# Mutating a minibinder against ThiS

The target is ThiS, a small sulfur-carrier protein of thiamine biosynthesis.

Target sequence: MTTITVNGEPHHSSTQPSVADLVEKILGVRIAPDGTLPDGTTLGIAVAVNSVVIPRADWGHEHLVDEDAVEIVSATQGG

Starting binder, 82 residues: MSELAKRLLKQVRKYEEDNGEPEDYYDYEEMAKKVPSEEQAKRLLEIADIALEKVEKKGKIEDEMTAIILAYGIAILLKQEQ

Predicted complex (target, then binder):
Amino acid sequence: MTTITVNGEPHHSSTQPSVADLVEKILGVRIAPDGTLPDGTTLGIAVAVNSVVIPRADWGHEHLVDEDAVEIVSATQGG
Amino acid sequence: MSELAKRLLKQVRKYEEDNGEPEDYYDYEEMAKKVPSEEQAKRLLEIADIALEKVEKKGKIEDEMTAIILAYGIAILLKQEQ
């Protein structure tokens, strides 16, 4: 069992999830290993693990370990 | 505006220009509202500071996710100046 924090809140998983797995669980969507949605678009979010930004292309092979601190934030565009 | 905020803004403006986006592409006021606690603000600012150092060494932002993180750093710092 892996226990991490996401935006300061505990999360746990029965296995060692990838960043892509975490994003799918939290947002309730399916994403490809390169971070794209089924319709070919991308999420406008950033993910960082232990204060290091994880590029979207790496979400599928970046795995989380116990005690990792994850921050997930979304872009807000203005006008 | 703090020196850190000026450094962040310089890189984000360059990214916006390089990608054909307007200067008001990010809504910093609304982004600051999405940071619910001072603890998360501190974590995000640390992330932005680390990312900024890498961007300054490379000379540019290479992906949208890094741009989002730097924009959050700006948003947090601007809110603190109010």

The site on ThiS spans a strand surface carrying Ala46, Glu71 and Val73, a neighbouring patch around Pro55 and Arg56, and the C-terminal tail. All structures here are predicted, and every verdict on binding is computed from their interfaces rather than measured. Each step mutates the baseline, meaning the best binder so far.

## 1. M65E

Met65, on the binder's fourth helix, rests against the target's Ala46, Pro55, Arg56 and Trp59. With glutamate here, predicted binding moves upward, and M65E enters the baseline. Glu65 gives up Trp59 but keeps the other partners and forms a salt bridge with Arg56, while binder Asp63 gains contact with Pro55. Charge pairing probably outweighs the lost packing.

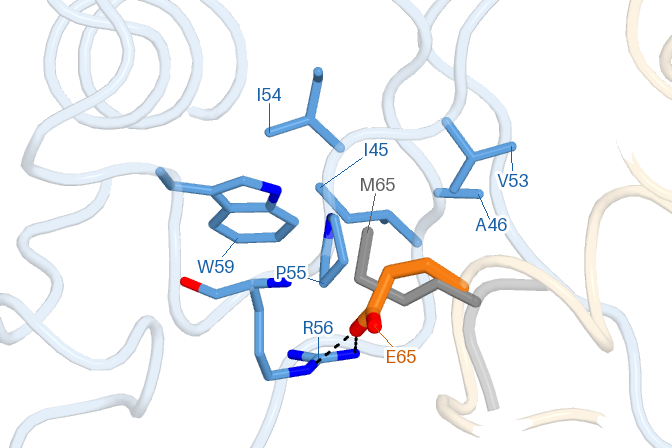
M65E near target Ala46, Pro55, Arg56 and Trp59, with the old side chain gray, the new one orange and target residues blue. In every panel, a dashed line is a polar contact in that particular model; the discussion ignores those that don't recur across predictions.

## 2. K34S and E65I

Lys34, in the binder's second helix, hydrogen-bonds to target Ser74 and Thr76, while Glu65 pairs with target Arg56. The double mutant falls far below the baseline in predicted binding. Ser34 finds no steady partner, and Ile65 touches Ala46, Val53 and Arg56 without a salt bridge. Either loss could be responsible.

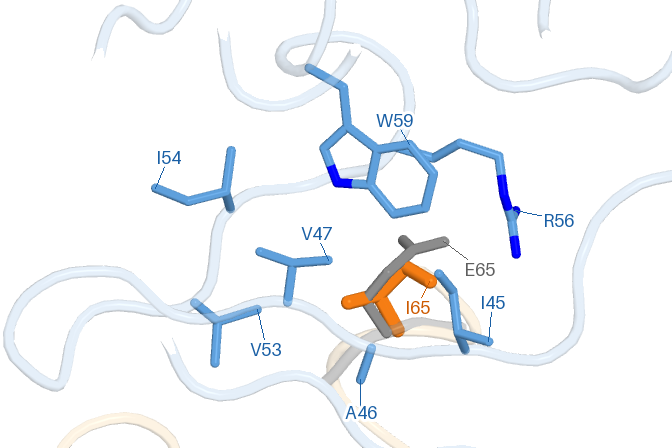
E65I beside target Ala46, Val53 and Arg56.

## 3. D27A and E65M

Binder Asp27 lies in a loop against target Thr76, sharing a backbone hydrogen bond, and Glu65 holds the bridge to target Arg56. These mutations render the binder a weaker partner in the model. Ala27 keeps the Thr76 contacts, whereas Met65 regains Trp59 at the price of the bridge. Reversing step 1 is the likelier cause.

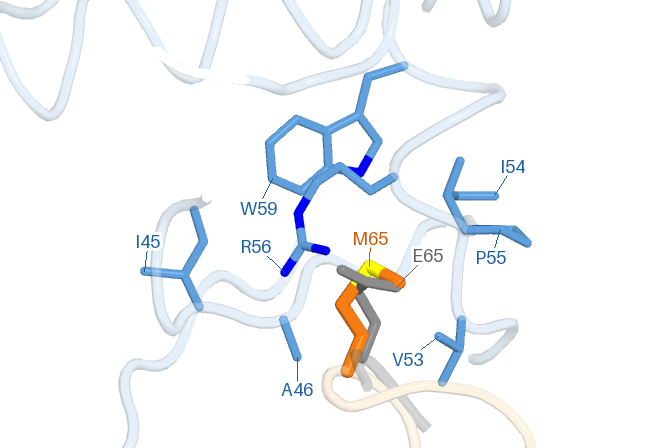
E65M beside target Pro55, Arg56 and Trp59.

## 4. I47L and I68K

Ile47, in the binder's third helix, meets target Ala48, Ser51 and Glu71, and Ile68, in the fourth, covers target Gly44, Ile45, Ala46 and Ala75. According to the model, the pair sharply decreases binding. No reliable complex emerges, so there are no new contacts to inspect. A lysine charge on that nonpolar patch seems more disruptive than swapping isoleucine for leucine, though neither is tested alone.

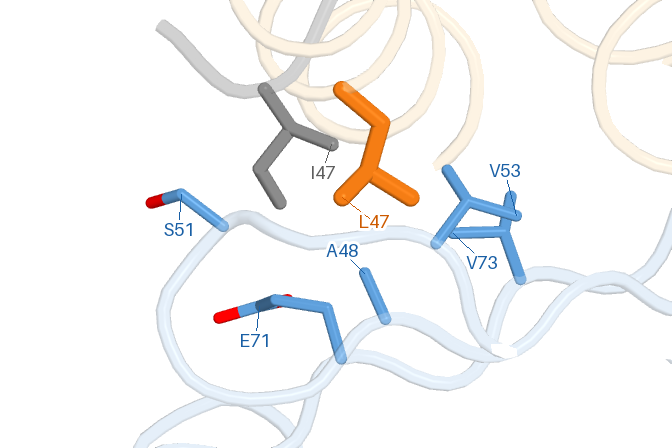
I47L with target Ala48, Ser51 and Glu71.

## 5. E65Y and Y72R

Binder Glu65 pairs with target Arg56, and binder Tyr72 lies over target Val73 and Ser74, hydrogen-bonding to the latter's backbone. The predicted direction for binding is downward. Tyr65 adds contact with Val53 but cannot form the salt bridge, and Arg72 keeps the backbone bond but stops packing against Ser74. Binder Lys34 also loses its hydrogen bonds, so the cost may be spread around.

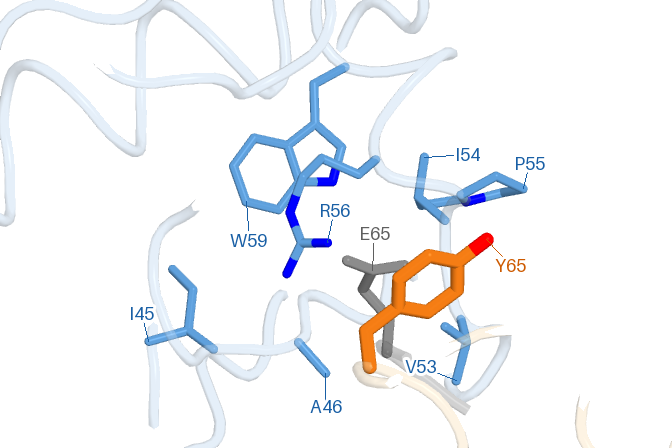
E65Y beside target Val53, Pro55 and Arg56.

## 6. E65I

Binder Glu65, which touches target Ala46, Pro55 and Arg56, now becomes isoleucine on its own. The variant underperforms the baseline by a wide predicted margin, so step 2 did not need K34S to fall so far. Ile65 reaches Val53 but loses Pro55 and the salt bridge. Since methionine costs less, the branched shape may add to the penalty of removing the charge.

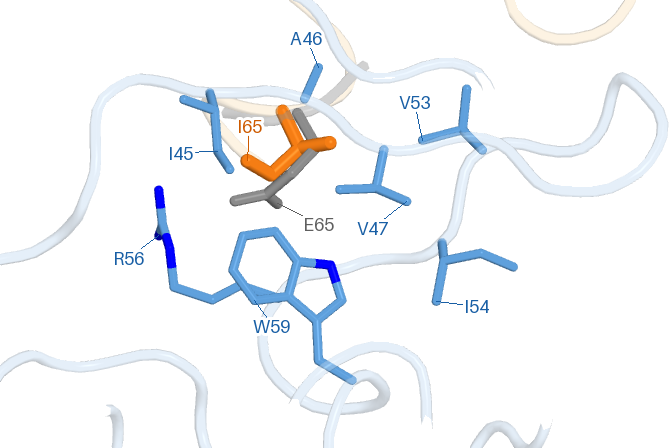
E65I with target Ala46, Val53 and Arg56.

## 7. L44I

Leu44, in the binder's third helix, sits on target Val73. Isoleucine makes the modelled binding neither appreciably stronger nor weaker, and the baseline stays. Ile44 only grazes Glu71 and Val73, suggesting that snug packing here is not essential.

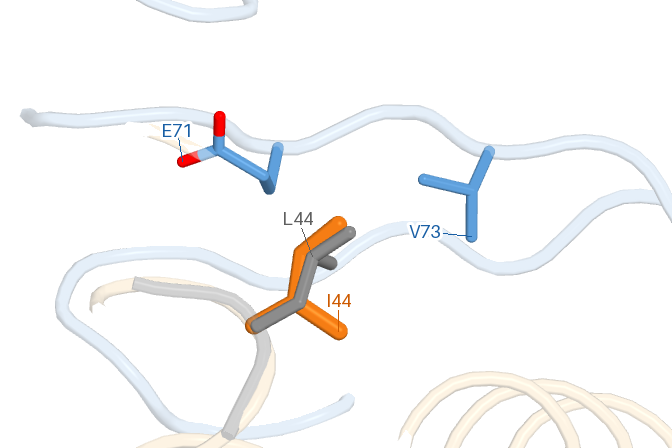
L44I near target Glu71 and Val73.

## 8. Y26K

Binder loop residue Tyr26 brushes the target's tail from Ala75 to Gly78. In the model, lysine leaves binding about where it was. Lys26 makes no lasting contact, and its neighbour Tyr25 lets go of target Gln77 and Gly78. The tip of the tail apparently contributes little.

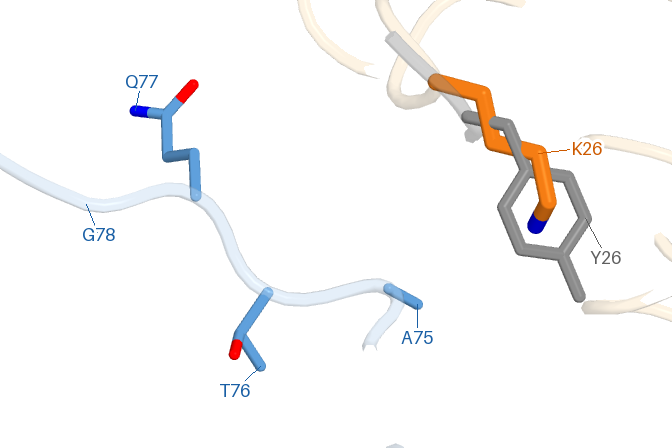
Y26K beside target Ala75, Thr76, Gln77 and Gly78.

## 9. E17K

Glu17, in the binder's first helix, has no steady contact with ThiS. Reversing its charge produces no clear shift in predicted binding. Lys17 is equally out of reach, which probably explains the indifference.

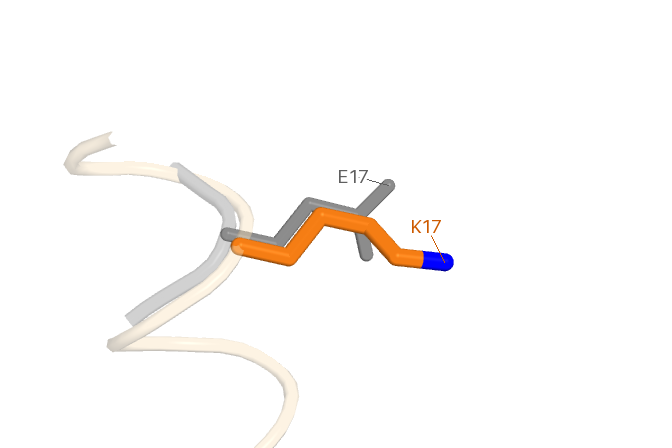
E17K, with no target residue close enough to draw.

## 10. E30Q

Glu30, in the binder's second helix, leans on target Thr76. The glutamine variant roughly matches the baseline in computed binding and is not kept. Gln30 makes the same contact, so the charge seems unimportant.

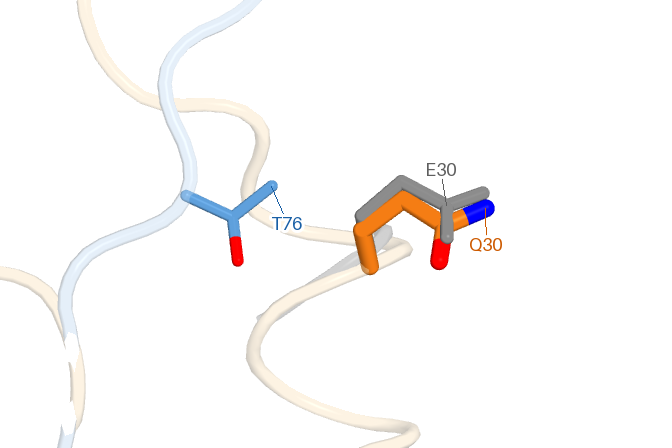
E30Q next to target Thr76.

## 11. P36A and E46K

Binder Pro36 is in a loop with no steady target contact, and Glu46, in the third helix, only skims target Ser51. Together the mutations make a stronger predicted binder, and both join the baseline. Ala36 remains off the interface, Lys46 settles against Ser51, and binder Arg43 gains a hydrogen bond to the backbone of target Asn7. Lysine may suit the neighbourhood of target Glu71 better than an acid does, but neither mutation can be credited separately.

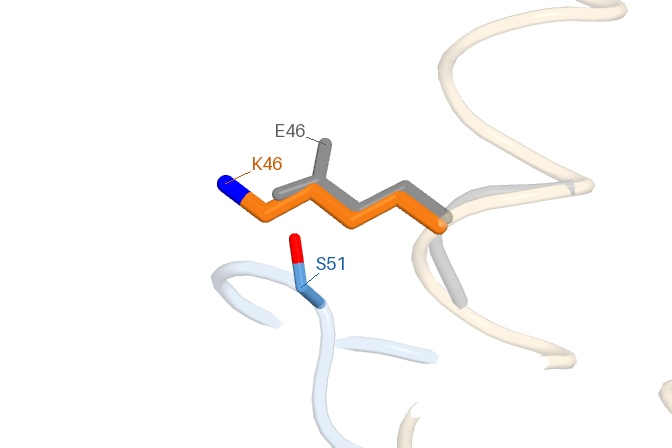
E46K next to target Ser51.

## 12. E16L

Glu16, in the binder's first helix, makes no persistent contact with the target. According to the model, leucine increases binding, and E16L is carried forward. Leu16 does not touch ThiS either, although binder Asp27 regains contact with target Gly78. The contacts hardly explain the gain, which may be an indirect effect on the binder's fold.

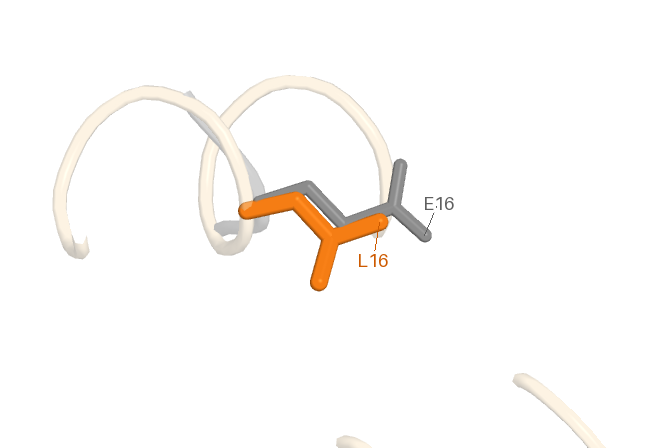
E16L, with no target residue near enough to show.

## 13. I68Y

Binder Ile68 covers the target's Gly44, Ile45, Ala46 and Ala75. With tyrosine, predicted binding goes down. Tyr68 keeps those partners, but binder Tyr26 and Asp27 lose packing against the target's tail. The bulky ring may be nudging the tail out of place.

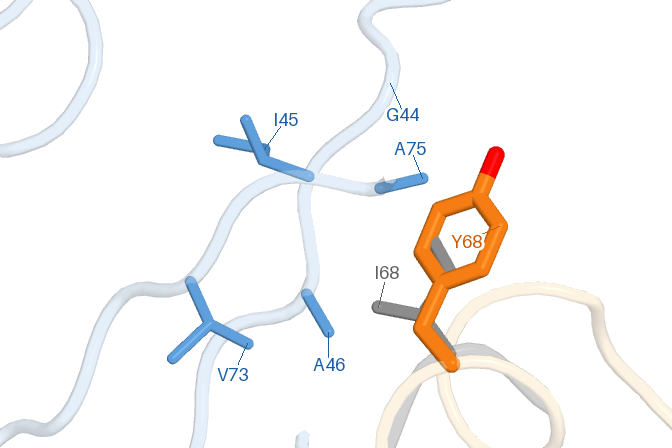
I68Y among target Gly44, Ile45, Ala46 and Ala75.

## 14. I68M

The same Ile68, on the target patch around Ala46, becomes methionine. This variant trails the baseline in predicted binding. Met68 reaches further, to target Val73 and Ser74, yet binder Asp27 and Met31 stop packing on Thr76, and Glu65 loses a hydrogen bond it has been making to the Arg56 backbone. Compact isoleucine seems to fit without disturbing its neighbours.

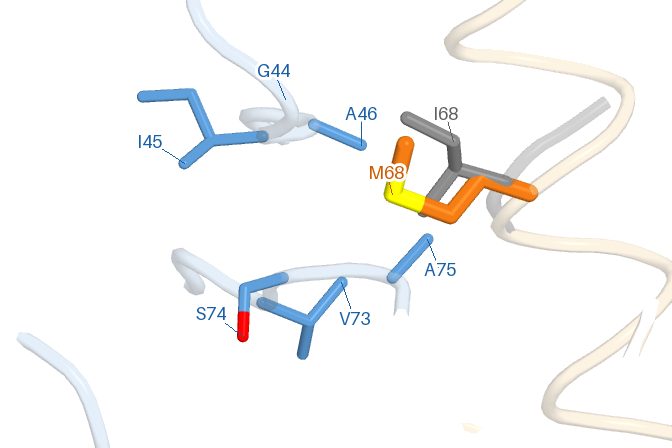
I68M among target Ala46, Val73, Ser74 and Ala75.

## 15. R43H and I68K

Arg43, in the binder's third helix, forms a salt bridge with target Glu71 and bonds to the backbone of target Asn7, while Ile68 covers the Ala46 patch. These mutations render predicted binding far weaker. Again the model cannot place the binder with confidence. I68K is shared with step 4, which points to a buried charge, although R43H may contribute.

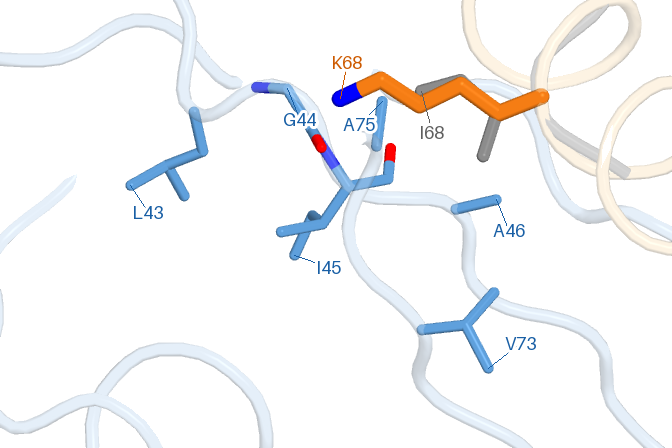
I68K laid onto the earlier design's pose, near target Gly44, Ile45, Ala46 and Ala75.

## 16. Y25F and E65D

Binder Tyr25 hydrogen-bonds to target Gln77 and Gly78, and Glu65 engages both the side chain and backbone of target Arg56. The model finds binding essentially unaffected, so the baseline stands. Phe25 loses the Gln77 hydrogen bond. Asp65 no longer reaches Ala46, and binder Glu64 loses its own salt bridge, but Asp65 keeps both links to Arg56. An acid at 65 appears to matter more than its length.

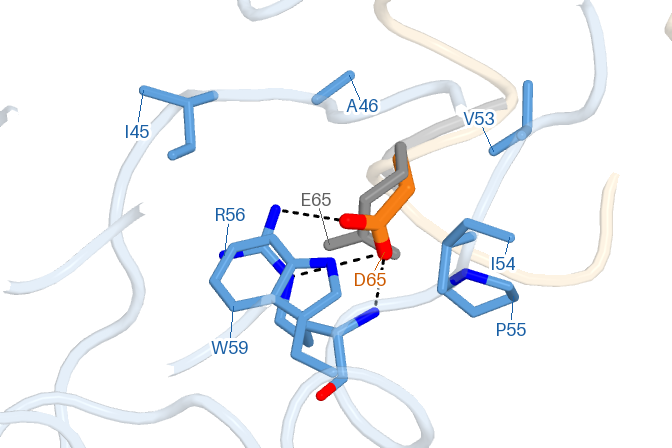
E65D beside target Ala46, Pro55 and Arg56.

## 17. L44W

In the current baseline, binder Leu44 touches target Glu71 and Val73. With tryptophan, predicted binding drops steeply. Trp44 keeps both partners and even hydrogen-bonds to Glu71, but binder Tyr25 and Asp27 lose their backbone bonds to the tail. Given that isoleucine is tolerated, the large ring probably shifts how the binder sits.

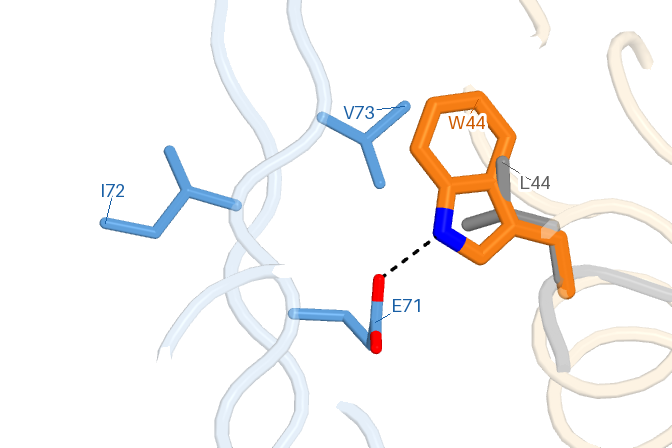
L44W beside target Glu71, Ile72 and Val73.

## 18. E65S

Binder Glu65 lies against target Ala46 and Pro55 and pairs with Arg56. The serine variant underperforms the baseline in modelled binding. Ser65 touches Ala46 and bonds to the backbone of target Ile45, but loses Pro55 and Arg56. Polarity alone appears to be no substitute for the charge.

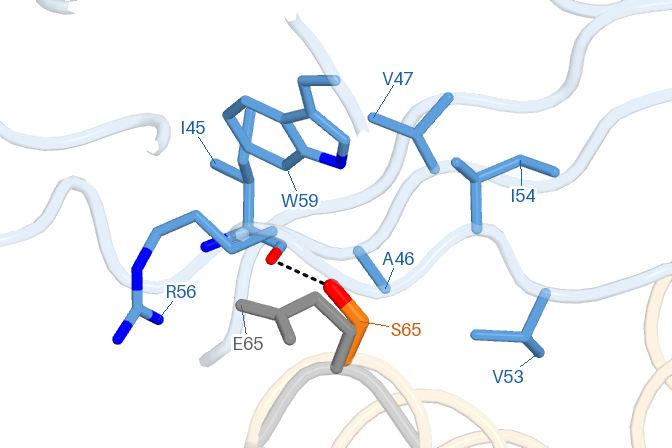
E65S near target Ile45, Ala46 and Arg56.

## 19. E30Q and R43Y

Binder Glu30 touches target Thr76, and binder Arg43 links to target Glu71 and Asn7. The pair leaves the binder about as potent in the prediction and is not adopted. Gln30 keeps its contact. Tyr43 gives up the salt bridge and the Asn7 bond but still lies against Glu71 and hydrogen-bonds to target Ser51, which plausibly compensates.

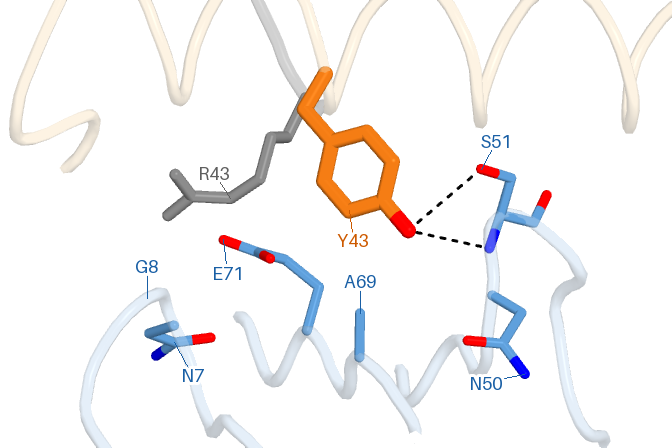
R43Y among target Asn7, Ser51 and Glu71.

## What ThiS wants from a binder

The best design comes from step 12 and carries E16L, P36A, E46K and M65E. Its complex is confidently modelled, and it is predicted to bind far better than the starting design.

Final sequence: MSELAKRLLKQVRKYLEDNGEPEDYYDYEEMAKKVASEEQAKRLLKIADIALEKVEKKGKIEDEETAIILAYGIAILLKQEQ

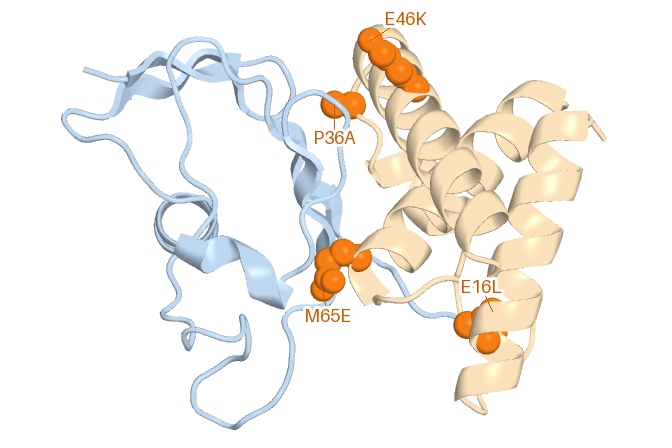
The final complex, with the target pale blue, the binder pale orange and side chains that differ from the start as orange spheres.

The predictions favor an acid at binder position 65, facing target Arg56: glutamate, or probably aspartate. They favor isoleucine at 68 on the Gly44–Ala46 patch, and leucine or isoleucine at 44 near Val73. Binder Ile47, Ile69 and Tyr72 complete the packing on the target's strands and adjoining loop, while Lys34 and the Asp27 backbone hold the tail at Ser74 and Thr76, though none of these is tested alone. Position 43 appears to accept arginine or tyrosine, each with its own polar partners.

Binder positions 17, 25, 26 and 30 tolerate the changes tried. Leu16 is favored, as are Ala36 and Lys46 together, for less certain reasons. The models argue against an uncharged residue at 65, a larger or charged one at 68, and tryptophan at 44. Extra contacts at one position are little help when they come with losses elsewhere in the interface.